Researcher: The starting design is an antibody Fv against a DUF6566 domain-containing protein from Burkholderia.

The target sequence is: MHKRIECHRDVFDGYEIIVESVQPAPGSTWMANVRVRKDGIESPRRYDFATEYETSDEATRAGIEIGRALVQSLRNAQRGID

The starting design is: VH: QVQLQESGPGLVKPSETLSLTCTVSGFSVSRTALHWVRQAPGKGLEWLGVINSSGSTHYNTPFTSRLTISVDTSKNQFSLKLSSVTAADTAVYYCARARVTYFQHWGQGTLVTVSS VL: EIVLTQSPDFQSVTPKEKVTITCRASQSVLIFLHWYQQKPDQSPKLLIKHANVLESGIPSRFSGSGSGTDFTLTINSLEAEDAATYYCQQDYDKIVTFGQGTKLEIK

With each chain numbered sequentially, how does it sit?

Modeller: All structures and binding effects here come from computational prediction, not laboratory measurement. Heavy-chain Val50, Asn52, Ser56 and His58 gather around Phe49 in a target loop, while light-chain Ile31, Phe32 and His50 cover the target's helical Ile66, Ala69 and Leu70. Salt bridges join heavy-chain Arg31 and Arg99 to target Glu54 and Glu58, and light-chain Lys49 and Asp91 to target Glu65 and Arg46.

Researcher: Does it bind better with heavy-chain His58 to Trp and Thr101 to Tyr?

Modeller: No, it is predicted to bind far worse. The original residues rest against target Phe49 and Arg46, respectively. The larger rings may crowd the interface, but no reliable arrangement emerges to confirm that.

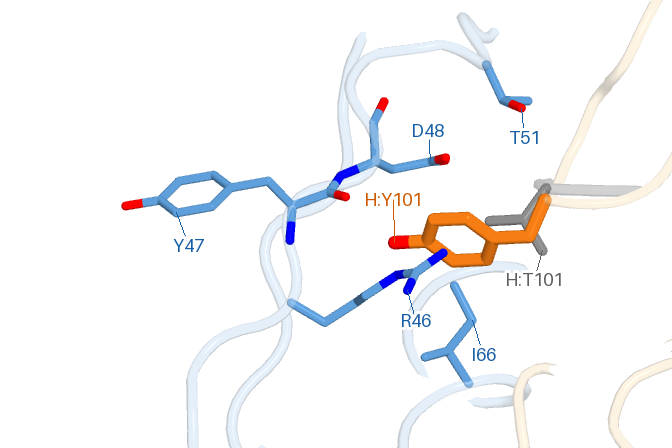
Heavy-chain Thr101 to Tyr, with the old side chain gray, the new one orange, and target residues including Arg46 and Ile66 blue. Throughout, dashed lines are the polar contacts of just the one model drawn; the discussion ignores those that don't recur across predictions.

Researcher: Is complex formation favoured or disfavoured by heavy-chain Ser54 to Asp and light-chain Lys94 to Glu?

Modeller: Strongly disfavoured, in the prediction. Neither original residue holds a steady target contact, and the variant's placement is uncertain, so contacts do not explain this.

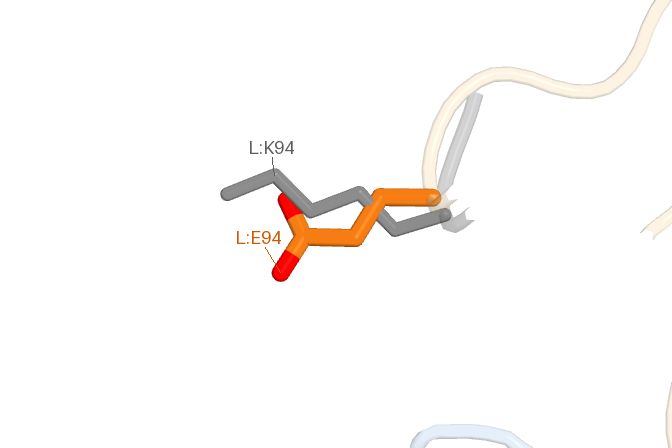
Light-chain Lys94 to Glu, laid onto the earlier pose, with no target residue close enough to draw.

Researcher: True or false: heavy-chain Ala33 to Trp and Asn52 to Glu make a weaker binder.

Modeller: True, predicted binding is far weaker. The originals lie against target Ala50 and Phe49. Added bulk, or a charge beside that ring, may fit poorly, though the new contacts are unresolved.

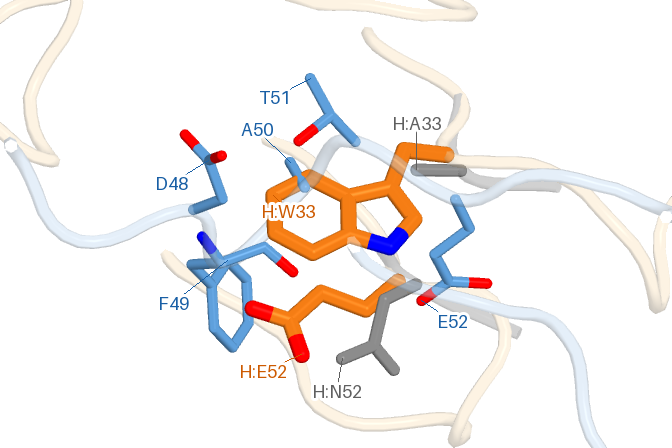
Heavy-chain Ala33 to Trp and Asn52 to Glu, laid onto the earlier pose beside target Phe49 and Ala50.

Researcher: How does light-chain Lys49 to His with Tyr92 to Gln rank against the working design?

Modeller: Far below it in predicted binding, with no dependable placement. Histidine, being mostly neutral, probably forfeits the salt bridge to target Glu65, and glutamine removes the ring lying against target Arg46.

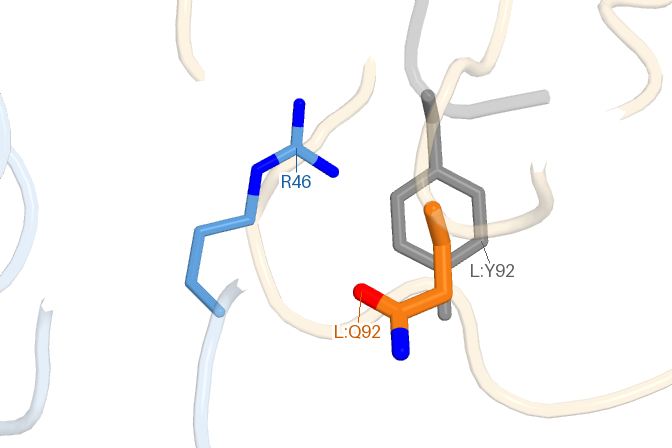
Light-chain Tyr92 to Gln beside target Arg46.

Researcher: Could heavy-chain Arg99 to Asp and Thr101 to Glu cost some grip?

Modeller: Yes, the modelled grip loosens sharply. Aspartate could repel target Glu58, which the arginine attracts. Glutamate replaces a contact with target Arg46, but the structure is too uncertain to show any pairing.

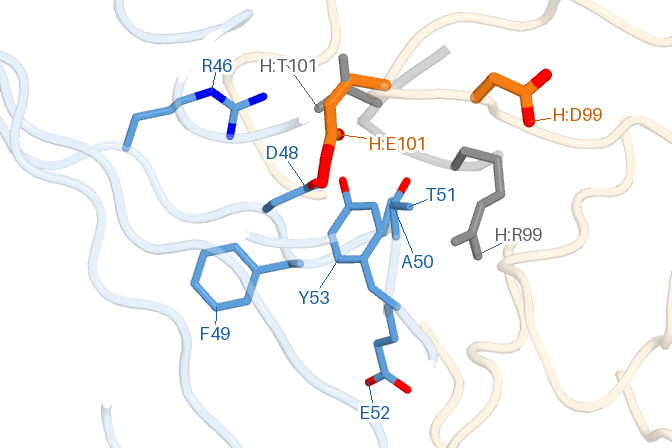
Heavy-chain Arg99 to Asp and Thr101 to Glu near target Arg46, Asp48 and Glu52.

Researcher: Is binding better with heavy-chain Arg31 to Ser and light-chain Lys49 to Arg?

Modeller: No, it is computed to be far worse, without a trustworthy complex. Serine lacks the charge and reach that let heavy-chain Arg31 pair with target Glu54 and hydrogen-bond to the target backbone. The light-chain replacement keeps its charge but changes shape, so either could contribute.

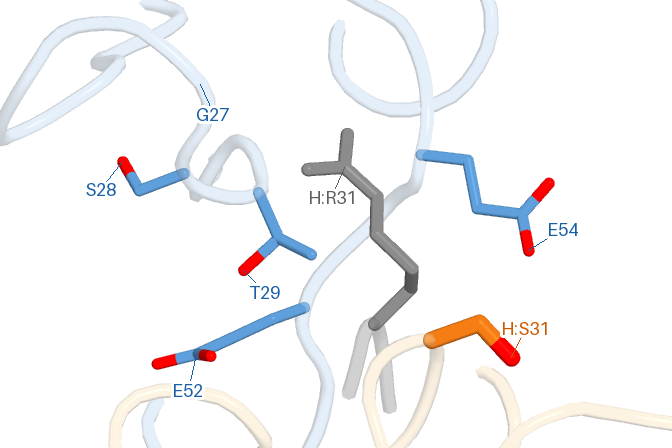
Heavy-chain Arg31 to Ser near target Gly27, Thr29 and Glu54.

Researcher: Do heavy-chain Arg99 to Gly and Val100 to Ile favour or disfavour the complex?

Modeller: They are predicted to disfavour it greatly. Glycine cannot keep the salt bridge to target Glu58, and isoleucine may be too large where valine meets target Ile66, though the new geometry is unclear. The start remains the working design.

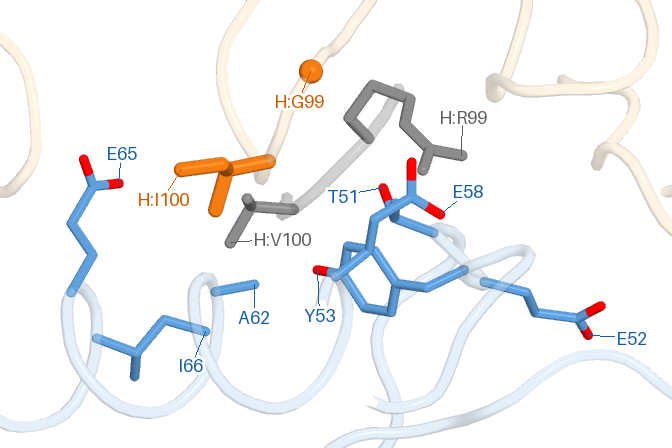
Heavy-chain Arg99 to Gly and Val100 to Ile near target Glu58, Glu65 and Ile66.

Researcher: True or false: heavy-chain Ala98 to Val and Val100 to Ala weaken binding.

Modeller: False, predicted binding strengthens, and both enter the working design. Heavy-chain position 98 shifts from grazing target Ala50 to grazing Thr51. Position 100 gives up target Ile66 and a backbone hydrogen bond to Thr51, only brushing Thr51 and Tyr53. These contacts do not explain the gain; redistributing bulk may help the loop settle.

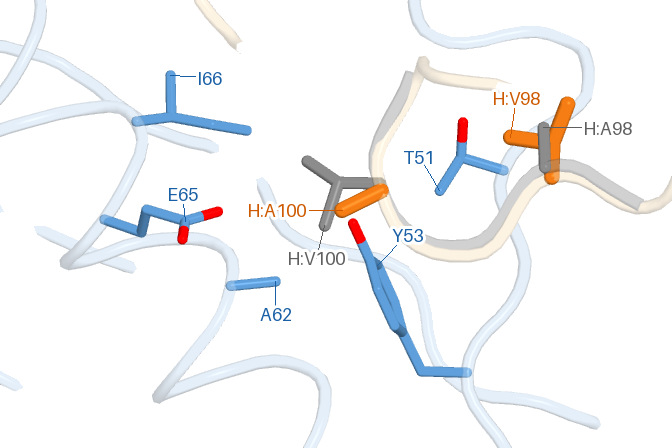
Heavy-chain Ala98 to Val and Val100 to Ala near target Thr51, Tyr53 and Ile66.

Researcher: Where does heavy-chain His58 to Gln with Tyr102 to Leu rank?

Modeller: About level in predicted binding, so neither is kept. Glutamine still meets target Phe49, and leucine loses only a marginal contact with target Glu65. Heavy-chain Arg31 gains a hydrogen bond to the backbone of target Glu54.

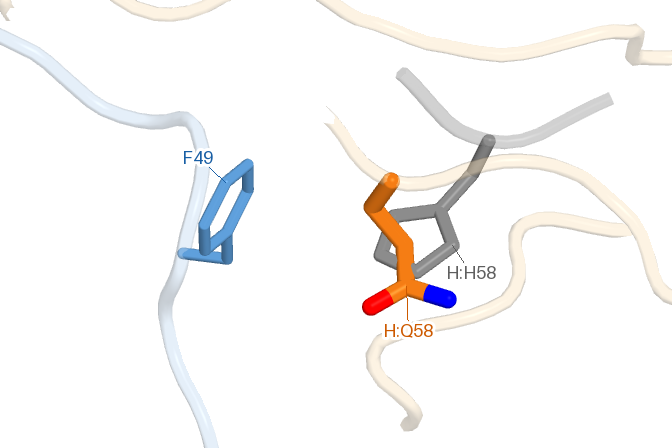
Heavy-chain His58 to Gln beside target Phe49.

Researcher: Could heavy-chain Ser53 to Thr and light-chain Val53 to Leu loosen the grip?

Modeller: Yes, the predicted grip loosens greatly. The serine hydrogen-bonds to target Glu52 through side chain and backbone, while the valine skims target Glu65 and Ala69. Either enlargement might crowd its site, but the variant cannot be placed reliably.

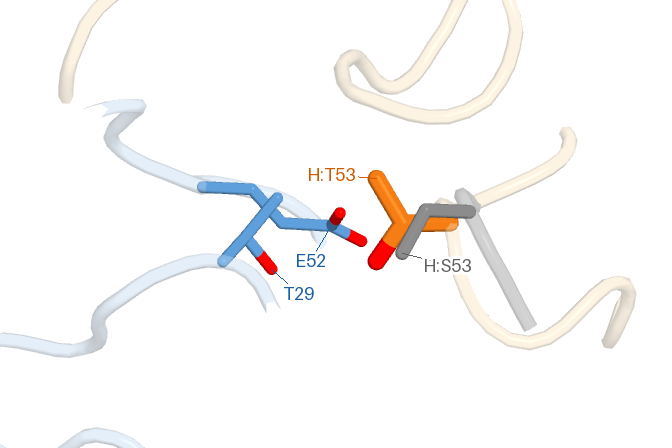
Heavy-chain Ser53 to Thr, laid onto the earlier pose beside target Thr29 and Glu52.

Researcher: Does it bind better with heavy-chain Arg97 to His and Ala100 to Leu?

Modeller: No, predicted binding is worse, and both are dropped. Heavy-chain position 97 has no steady target contact either way. Leucine presses against target Tyr53 and Ala62, where alanine makes only glancing contact. Its bulk may displace the loop, or losing the arginine may act indirectly.

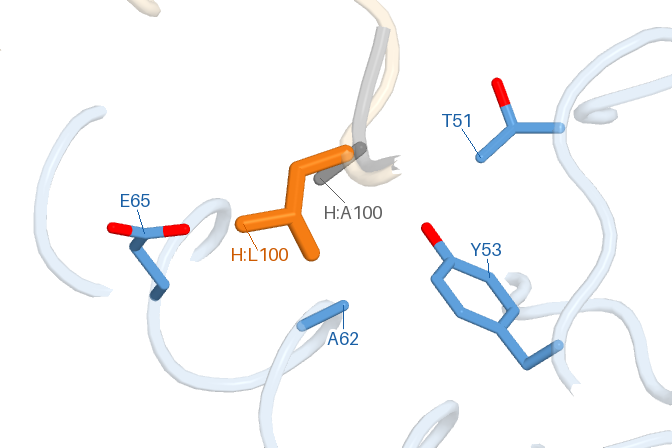
Heavy-chain Ala100 to Leu near target Tyr53 and Ala62.

Researcher: Is the complex favoured or disfavoured by heavy-chain Asn52 to Phe and light-chain Asp91 to Ser?

Modeller: Strongly favoured in the prediction, and both join the working design. Phenylalanine trades target Phe49 for the stretch from Ala50 to Glu52. Heavy-chain Val50 and Ser56 also leave that ring, while heavy-chain His35 gains a hydrogen bond to the backbone of target Ala50. Serine gives up the salt bridge to target Arg46. A broad aromatic face may seat the target loop better, but neither replacement can take sole credit.

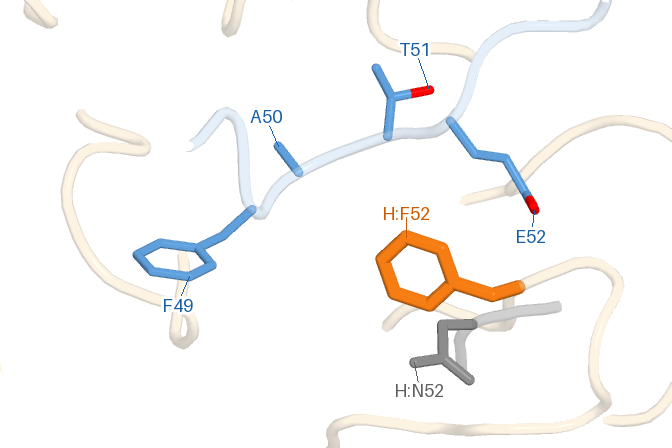
Heavy-chain Asn52 to Phe beside target Phe49, Ala50, Thr51 and Glu52.

Researcher: True or false: light-chain Ile31 to Ala and Val96 to Ile make a weaker binder.

Modeller: False, it is predicted to be stronger, and both are kept. Alanine retains target Ala69 and releases Leu70, which light-chain Phe32 picks up. Target Ile66 gains heavy-chain Thr101 but loses heavy-chain Ala100 and light-chain His50. The smaller side chain may let the helix resettle, although light-chain position 96, without steady contact either way, could help indirectly.

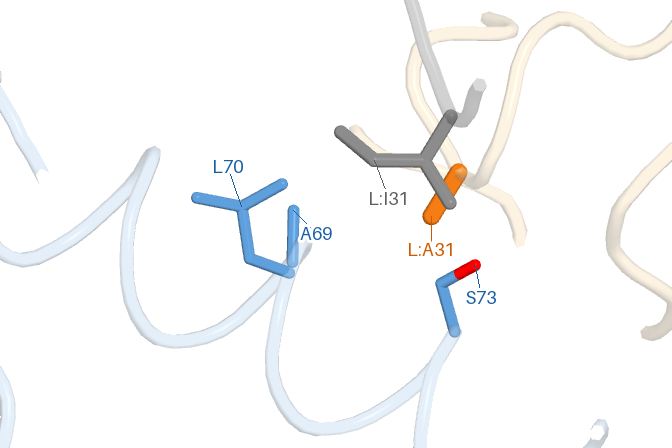
Light-chain Ile31 to Ala near target Ala69, Leu70 and Ser73.

Researcher: How does heavy-chain Phe52 to Tyr with light-chain Tyr92 to Ser rank?

Modeller: About level in computed binding, so the working design stays. The new tyrosine touches target Phe49 and Glu52 and hydrogen-bonds to the Phe49 backbone, while serine loses both packing and a backbone hydrogen bond with target Arg46. The effects may cancel, or both may be small.

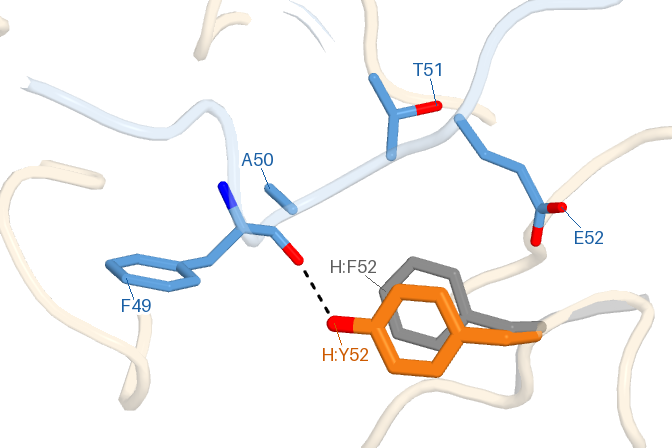
Heavy-chain Phe52 to Tyr near target Phe49 and Glu52.

Researcher: Could heavy-chain Phe27 to Val and Ser53 to Leu cost some grip?

Modeller: Yes, the expected grip loosens, so neither is kept. Valine adds only a faint contact with target Glu54. Leucine reaches target Ser28 and Thr29 and keeps the backbone hydrogen bond to Glu52, but lacks serine's bonding hydroxyl. Heavy-chain Ala33 also loses its backbone bond to that glutamate, suggesting the new packing cannot repay the polar losses.

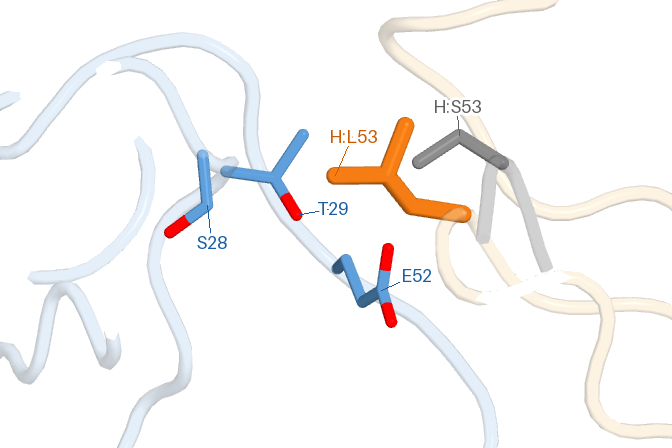
Heavy-chain Ser53 to Leu near target Ser28, Thr29 and Glu52.

Researcher: Which design ranks highest overall?

Modeller: The one with heavy-chain Phe52, Val98 and Ala100 and light-chain Ala31, Ser91 and Ile96, predicted to bind far better than the start.

Its sequence is: VH: QVQLQESGPGLVKPSETLSLTCTVSGFSVSRTALHWVRQAPGKGLEWLGVIFSSGSTHYNTPFTSRLTISVDTSKNQFSLKLSSVTAADTAVYYCARVRATYFQHWGQGTLVTVSS VL: EIVLTQSPDFQSVTPKEKVTITCRASQSVLAFLHWYQQKPDQSPKLLIKHANVLESGIPSRFSGSGSGTDFTLTINSLEAEDAATYYCQQSYDKIITFGQGTKLEIK

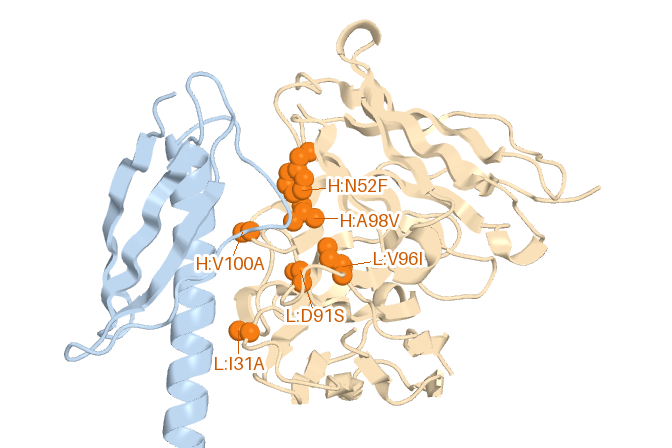
The whole final complex, with the target pale blue, the binder pale orange and side chains differing from the start as orange spheres.

Researcher: What does this target want from a binder?

Modeller: Along the target loop from Ala50 to Glu54, the predictions favour a heavy chain with an aromatic ring at 52, serine's small hydroxyl at 53 and arginine's reach at 31. Against the target helix, they favour alanines at heavy-chain 100 and light-chain 31, with light-chain Phe32 covering target Ile66 and Leu70. Positive heavy-chain Arg99 and light-chain Lys49 pair with target Glu65 in the final model, while target Arg46 is held by aromatic packing and backbone hydrogen bonds, without a salt bridge.

They disfavour designs that enlarge heavy-chain 33, 53, 100 or 101, remove those positive charges, or add acids facing this glutamate-rich surface. Because every replacement comes paired with another, each single-position preference remains an inference.